# Reshaping a minibinder along a strand edge of riboflavin synthase

A loop valine, right beside a lysine, marks this site on riboflavin synthase from flowering plants (Mesangiospermae). It offers a hydrophobic foothold next to an exposed β-strand edge, which an 85-residue minibinder is modelled to cover. All structures and outcomes here are computed, so the verdicts reflect predicted interface scores rather than measured affinities.

Target sequence: MGGHFVQGHVDSTGEIVSMVPEGDSLWVKVRAPKELMRFVVPKGFIAVDGTSLTVVSVDDEDSCFDFMMVEYTQRKVVIAMKKVGEKVNLEVDILGKYVERLIKGG

Starting binder: PYFRLIPESEAASVPAGYTKMGLGDGWVAVYKRAPNPESEEDRYYIVRDRATGEIREMTAAEYEAYEATGAEDYAVYLINAEPLQ

In silico complex, binder last:
């Protein structure tokens, strides 16, 4: 298994489709382009408006994923200041996904 | 109306062709997805006031006005829906 790996990101735009408080935490669901969703997996990472967040759930039928921000994170990120219906920038680190697959033995 | 509110315990009886969305606290919204999911005129907001438990259907204009009141501690969900019978 040889070859060069080029570090890259998939840049895309998503839309915030729900914001649901739970105690001091905030659950946010984002609709993403269908082609991006193949890189979005539970427990994976995605950058949303420049903040790397852990994906909790994925709904491929509705092309959505969600994540949760504890209060500490909410004070530090742009996403917490946005509203449902607003757009967000999405970035997925493709190189990290390939390395993880190769290490586990593909 | 653009969605019907049902208890979660009744969700299994919803006929095929409808979309179900859990709202938490034992409630489910039932709606029919609009044919064009990108249509702005088919966008509606479900707003759940967490202090009172009230759940309301809003147009985009109504939601904007609701936010302008300084409302806090609510959950909000965006749906693209056609009218229910």
């Amino acid at each position: 298994m040889g070859g060069h790996f080029v570090q890259g990101h998939v840049d895309s735009t998503g839309e915030i489709v729900s914001m649901v408080p739970e105690g001091d935490s905030l659950w946010v669901k984002v609709r993403a382009p269908k082609e991006l969703m193949r890189f979005v997996v539970p427990k994976g990472f995605i950058a949303v408006d420049g903040t790397s967040l852990t994906v909790v759930s994925v709904d491929d039928e509705d092309s959505c994923f969600d994540f949760m921000m504890v209060e500490y994170t909410q004070r530090k990120v742009v996403i917490a200041m946005k509203k449902v219906g607003e757009k967000v920038n999405l970035e997925v680190d493709i190189l990290g996904k390939y390395v993880e697959r190769l290490i586990k033995g593909g | 109306p653009y969605f019907r509110l049902i208890p979660e315990s009744e969700a299994a009886s919803v006929p095929a062709g409808y979309t179900k969305m859990g709202l938490g606290d034992g409630w489910v919204a039932v709606y029919k997805r609009a044919p064009n999911p990108e249509s702005e005129e088919d966008r509606y907001y479900i707003v759940r006031d967490r202090a009172t438990g009230e759940i309301r259907e809003m147009t985009a204009a109504e939601y904007e006005a609701y936010e302008a009141t300084g409302a806090e501690d609510y959950a909000v969900y965006l749906i693209n829906a056609e009218p229910l019978q």

In the starting model, binder strand 6 pairs with that edge, its Val76 and Leu78 making backbone hydrogen bonds to target Met19 and Val17. Both side chains rest on the loop valine, target Val84. Around them, binder Arg33, Arg43 and Glu67 form salt bridges to target Asp62, Glu15 and Lys83, respectively.

Every edit is in the binder, and each variant is compared with the parent sequence, meaning the best design so far. Only improvements are carried forward.

## Variant 1

The pair p.Arg33Gln/p.Arg50Lys is inferior by the score. In the parent sequence, these loop arginines reach target Asp62 and Pro21, respectively, with Arg50 both touching the proline and hydrogen bonding to its backbone. The variant has no reliable placement. Losing the salt bridge to Asp62 could matter, but the edits cannot be separated.

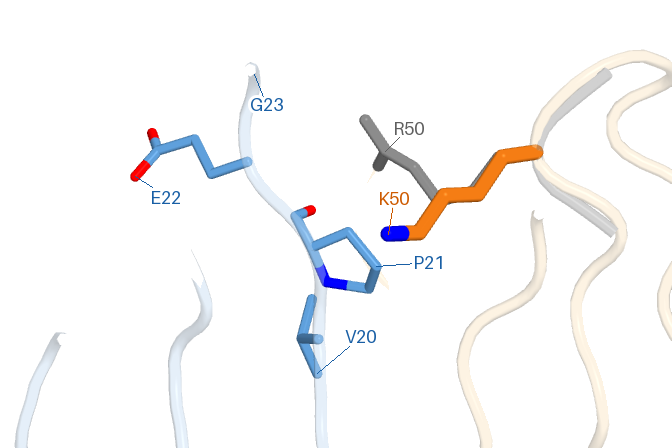
The p.Arg50Lys edit is overlaid on the earlier pose, with the old side chain gray, the new one orange and target Val20 to Gly23 blue. These views use one predicted model apiece and draw its polar contacts as dashes; some don't hold up in repeat predictions, and the text doesn't count them.

## Variant 2

With p.Glu67Ile, the design is predicted to bind better and becomes the parent sequence. The helix 2 glutamate lies against target Lys83 and pairs with its charge, whereas isoleucine only grazes it. Binder Glu64, about a turn away, takes over the salt bridge, which may make an acid at position 67 dispensable.

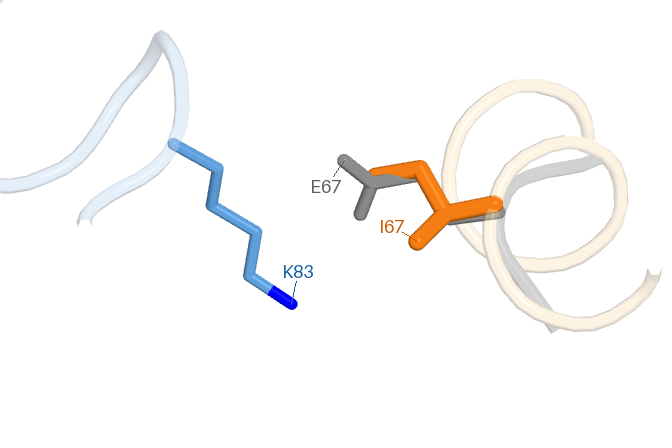
The p.Glu67Ile edit beside target Lys83.

## Variant 3

The edit p.Val76Ile is predicted to bind worse. This strand 6 position keeps its backbone bond to target Met19 and its contact with Val84. Binder Ile67 and Leu78 gain packing against target Lys83 and Glu15, but binder Glu64 loses its salt bridge. The extra methyl group may nudge the interface into a less favorable fit.

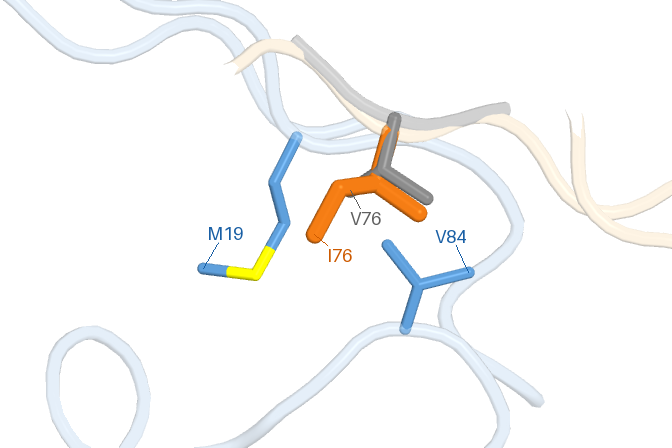
The p.Val76Ile edit with target Met19 and Val84.

## Variant 4

By the score, p.Tyr77Trp is superior, and it is carried forward. Either ring lies across target Ser18 and Val20 from strand 6, and binder Ile67 now settles against target Lys83. The broader indole probably covers the same strand surface more fully.

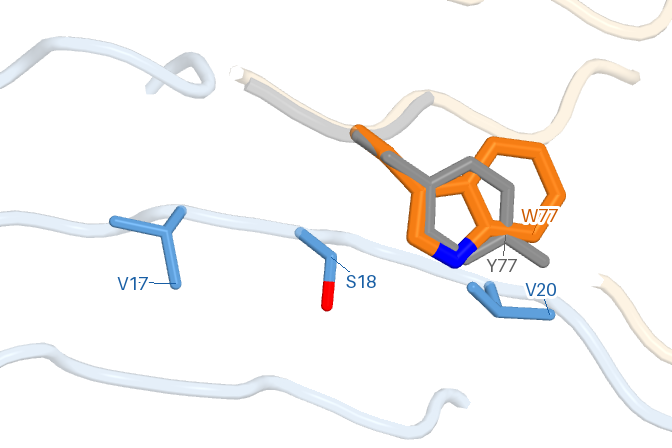
The p.Tyr77Trp edit with target Val17, Ser18 and Val20.

## Variant 5

The combination p.Glu38Tyr/p.Val76Trp is predicted to bind far worse. Beforehand, binder loop residue Glu38 only brushes target Lys87, while Val76 sits in the paired strand against target Val84. No dependable complex emerges afterward. Crowding by tryptophan would fit the isoleucine result, although the loop edit may contribute.

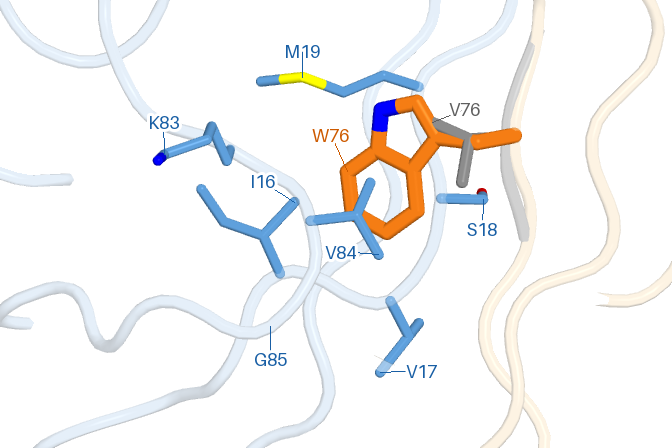
The p.Val76Trp edit, overlaid on the earlier pose near target Val17, Met19 and Val84.

## Variant 6

With p.Leu78Tyr, the design is far inferior by the score. The strand 6 leucine nestles against target Val17 and Val84, a good match of aliphatic surfaces. The tyrosine variant cannot be placed with confidence, perhaps because its long, rigid ring does not fit there while the backbones stay paired.

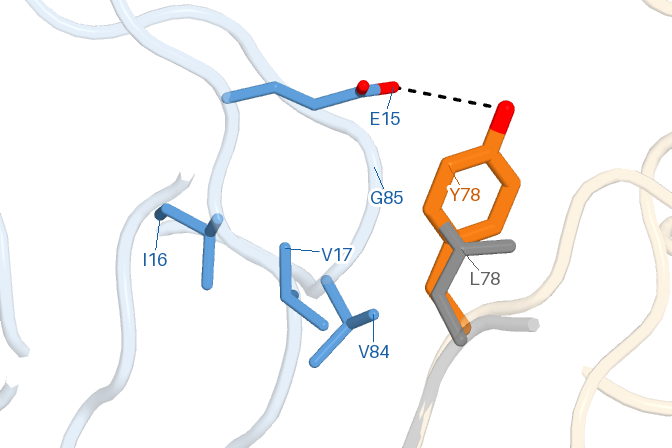
The p.Leu78Tyr edit near target Glu15, Val17 and Val84.

## Variant 7

The edit p.Ala75Met is predicted to bind much worse. Alanine on strand 6 touches target Val20, and methionine keeps that contact while also reaching Pro21. The contacts alone do not explain the loss, though a longer side chain may strain the close approach of the strands.

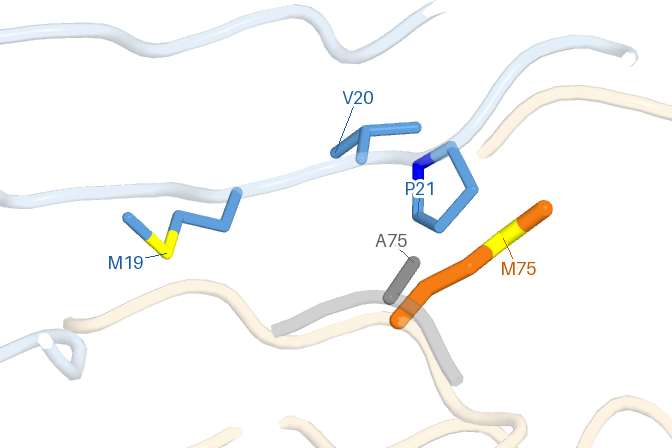
The p.Ala75Met edit with target Met19, Val20 and Pro21.

## Variant 8

By the score, p.Asn80Gln is far inferior. Asn80, further along binder strand 6, hydrogen bonds to target Arg31, which glutamine scarcely contacts. The amide chemistry is unchanged, so the added methylene probably carries it out of bonding position.

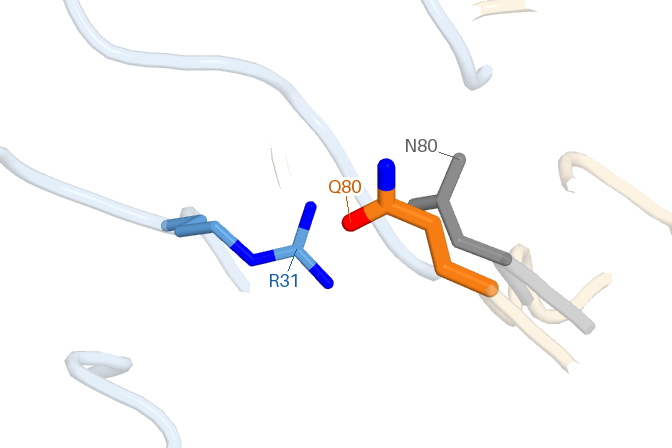
The p.Asn80Gln edit beside target Arg31.

## Variant 9

With p.Ala75Leu, the design is predicted to bind far worse. Packing against target Val20 gives way to a glancing touch on Pro21, and binder Val76 loses its backbone bond to target Met19. Binder Arg50 and Ile67 also lose their packing, although Leu78 gains contact with target Glu15. Bulk here seems to pry open this end of the strand pair.

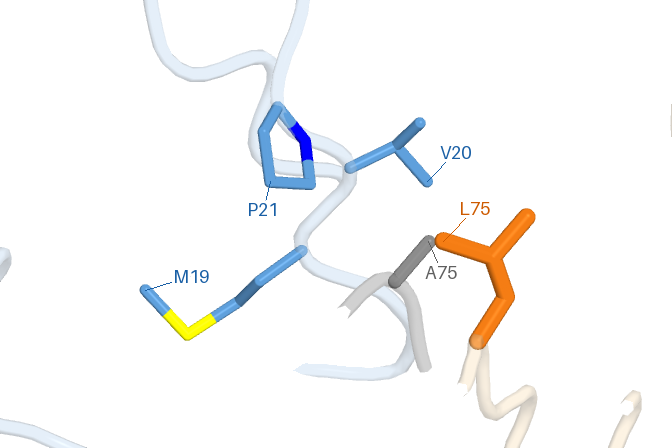
The p.Ala75Leu edit with target Met19, Val20 and Pro21.

## Variant 10

The pair p.Tyr63Phe/p.Ala75Ser is greatly inferior by the score. In the parent sequence, Tyr63 on helix 2 skims target Lys83 and Val84, and Ala75 meets target Val20. The variant's binding mode is uncertain. Either removing the tyrosine hydroxyl or placing a polar serine against valine could be responsible.

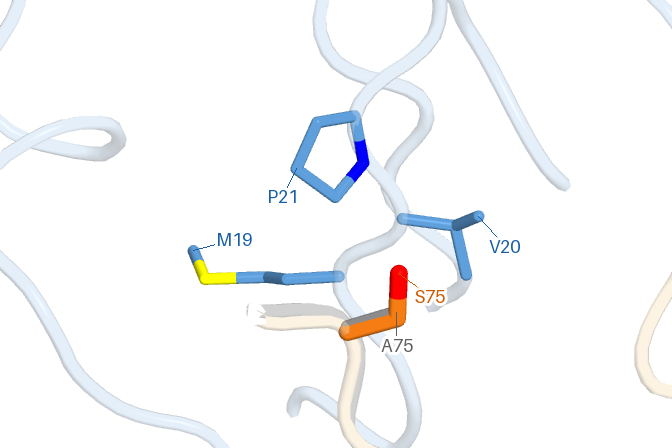
The p.Ala75Ser edit, overlaid on the earlier pose beside target Met19 to Pro21.

## Variant 11

The edit p.Leu78Gln is predicted to bind much worse. Glutamine keeps the backbone bond and packing with target Val17 and adds hydrogen bonds to Glu15 and Arg31, but loses contact with Val84. Binder Arg33 also gains contact with target Glu61. The new polar bonds, which compete with water, probably fail to repay the loss of leucine's hydrophobic packing.

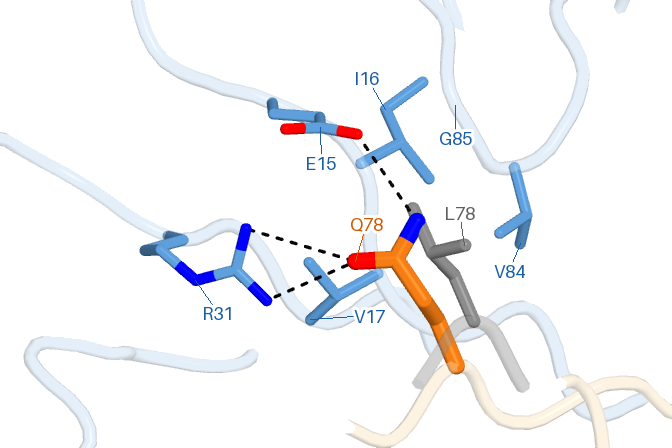
The p.Leu78Gln edit among target Glu15, Val17, Arg31 and Val84.

## Variant 12

With p.Tyr45Phe/p.Tyr74Phe, the score is essentially unchanged, and the parent sequence stays. Position 45 on strand 4 still rests on target Val84, and position 74 on strand 6 still only grazes target Met19 and Pro21. Binder Tyr63 gains a hydrogen bond to the Val84 backbone. Neither deleted hydroxyl appears essential.

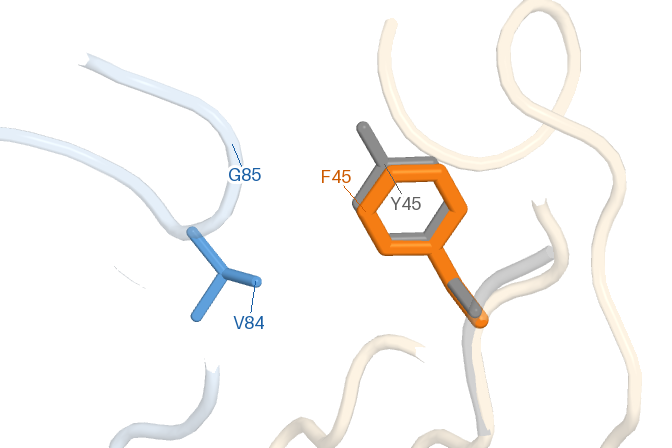
The p.Tyr45Phe edit with target Val84 and Gly85.

## Variant 13

The combination p.Ala75Asp/p.Leu78Ala is far inferior by the score. The original strand 6 side chains cover target Val20, Val17 and Val84, and no trustworthy arrangement is found without them. A charge beside Val20 and reduced coverage of the other valines are both plausible costs.

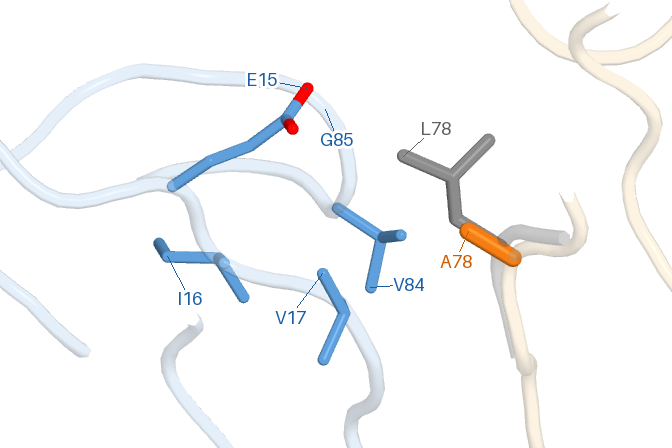
The p.Leu78Ala edit, overlaid on the earlier pose near target Val17 and Val84.

## Variant 14

The edit p.Val76Ala scores about level with the parent sequence and is not kept. Alanine preserves the backbone bond to target Met19 and still touches Val84, while binder Tyr63 gains packing and a backbone hydrogen bond with that valine. Position 76 seems to tolerate shrinking better than growth, perhaps because Tyr63 compensates.

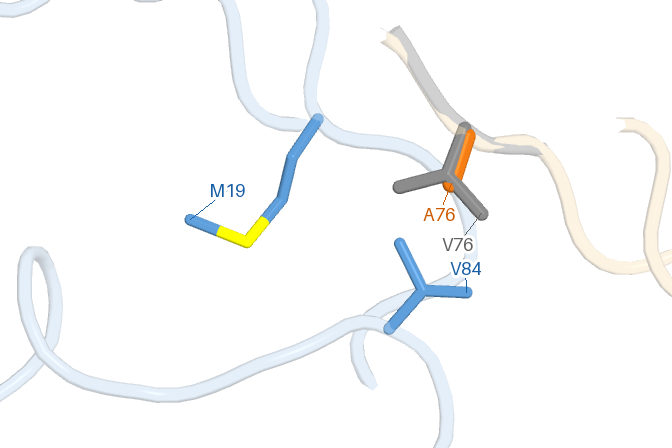
The p.Val76Ala edit with target Met19 and Val84.

## Variant 15

With p.Arg43Thr, the design is predicted to bind worse. From strand 4, arginine forms a salt bridge with target Glu15 and a hydrogen bond to the Gly85 backbone. Threonine makes no lasting contact, presumably because it lacks both the reach and the charge.

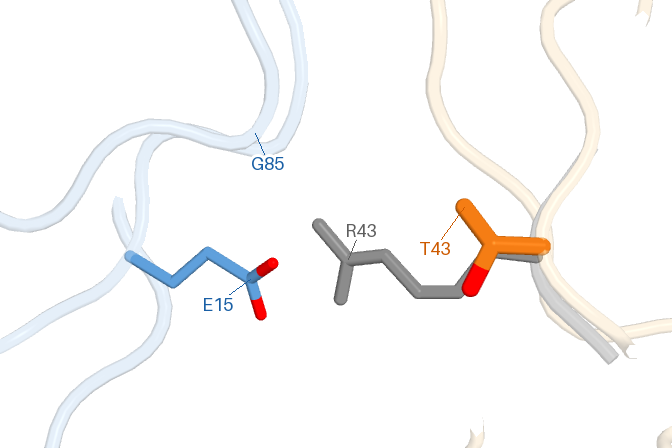
The p.Arg43Thr edit with target Glu15 and Gly85.

## Variant 16

The pair p.Tyr45Phe/p.Arg50Met is superior by the score and becomes the parent sequence. Phe45 maintains the contact with target Val84, and loop residue Met50 maintains the one with target Pro21. Binder Tyr63 now leans on Val84 and hydrogen bonds to its backbone. Methionine may suit the nonpolar proline ring better than arginine does. The neutral result of variant 12 points toward Met50, but neither edit is tested alone.

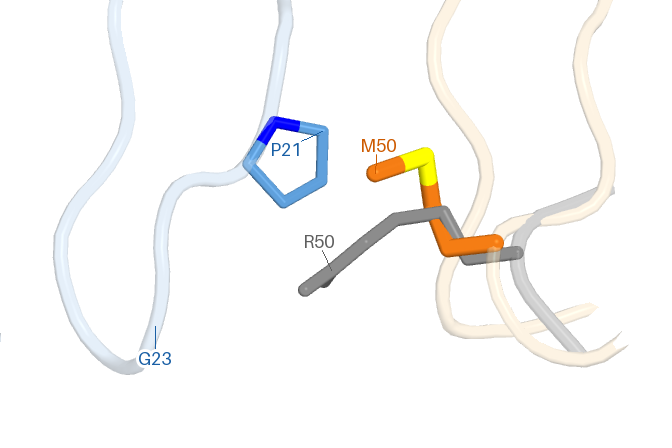
The p.Arg50Met edit with target Pro21 and Gly23.

## Variant 17

The edit p.Arg43Leu is predicted to bind far worse. Leucine cannot reproduce arginine's bonds to target Glu15 and Gly85, and the model finds no convincing placement. Arginine's polar contacts apparently outweigh its closeness to the like charge of target Arg31.

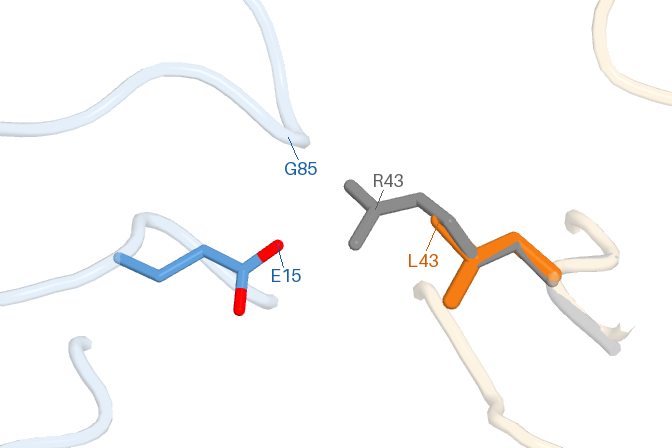
The p.Arg43Leu edit with target Glu15 and Gly85.

## Variant 18

By the score, p.Leu78Ile is inferior. The backbone bond to target Val17 survives, but side-chain packing shifts from Val17, leucine's partner in the current parent sequence, to Val84. Binder Tyr63 loses its hydrogen bond and Glu64 its salt bridge. Branching nearer the backbone may alter how helix 2 meets the target loop.

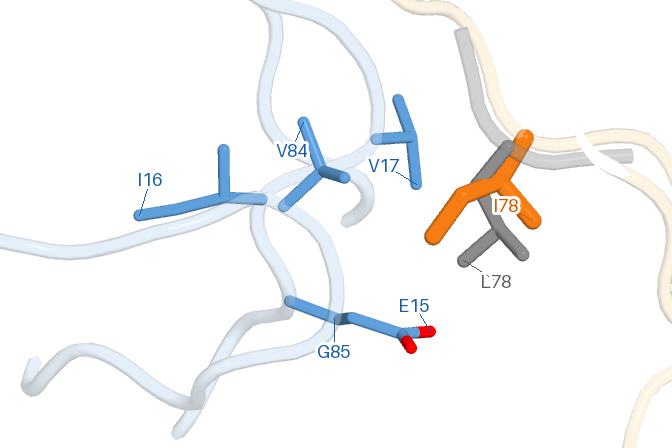
The p.Leu78Ile edit near target Glu15, Val17 and Val84.

## Variant 19

With p.Phe45Tyr/p.Leu78Ala, the design is predicted to bind worse. Tyr45 still contacts target Val84, and Ala78 retains the backbone bond and packing with target Val17. However, binder Tyr63 lets go of Val84, and Glu64 loses its bridge to target Lys83. Either the restored hydroxyl or the smaller strand residue could unsettle helix 2.

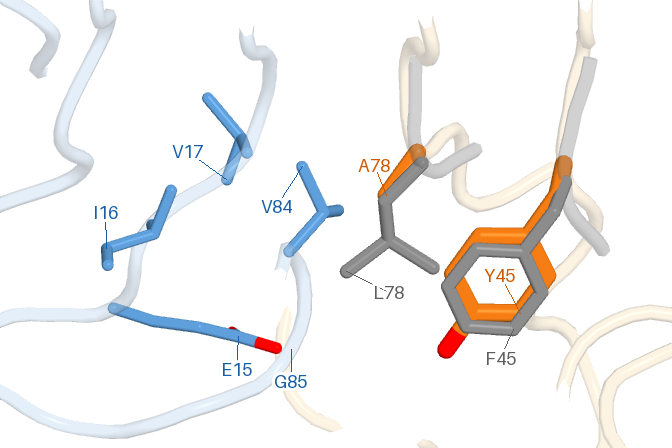
The p.Phe45Tyr/p.Leu78Ala edits near target Val17, Val84 and Gly85.

## The final design and what the target favors

The best design is variant 16, which carries p.Tyr45Phe/p.Arg50Met/p.Glu67Ile/p.Tyr77Trp. It is predicted to bind far better than the starting binder, and its interface is modelled with confidence.

Final binder: PYFRLIPESEAASVPAGYTKMGLGDGWVAVYKRAPNPESEEDRYFIVRDMATGEIREMTAAEYEAYIATGAEDYAVWLINAEPLQ

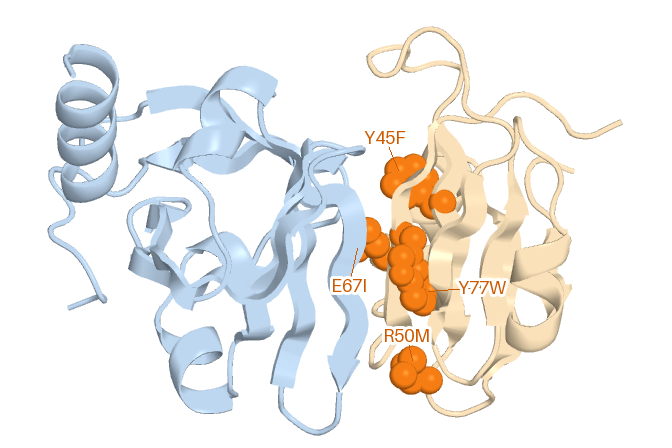
The whole final complex, with the target pale blue, the binder pale orange and side chains that differ from the start as orange spheres.

The predictions favor a binder strand paired closely with target Val17 and Met19. Along that strand, they prefer alanine at 75, valine or alanine at 76, tryptophan at 77 over target Ser18 and Val20, and leucine at 78. At binder position 80, asparagine suits target Arg31 better than glutamine does.

Around the strand, they favor binder Arg43 for target Glu15 and Gly85, and aromatic rings at 45 and 63 against target Val84. Target Lys83 is best served by binder Glu64 with a nonpolar Ile67 alongside. The best model also places binder Met50 on target Pro21 and retains the bridge from binder Arg33 to target Asp62, though neither contribution is isolated.

The predictions argue against added bulk at binder positions 75 and 76, against polar, aromatic or β-branched replacements at 78, and against shorter, uncharged residues at 43.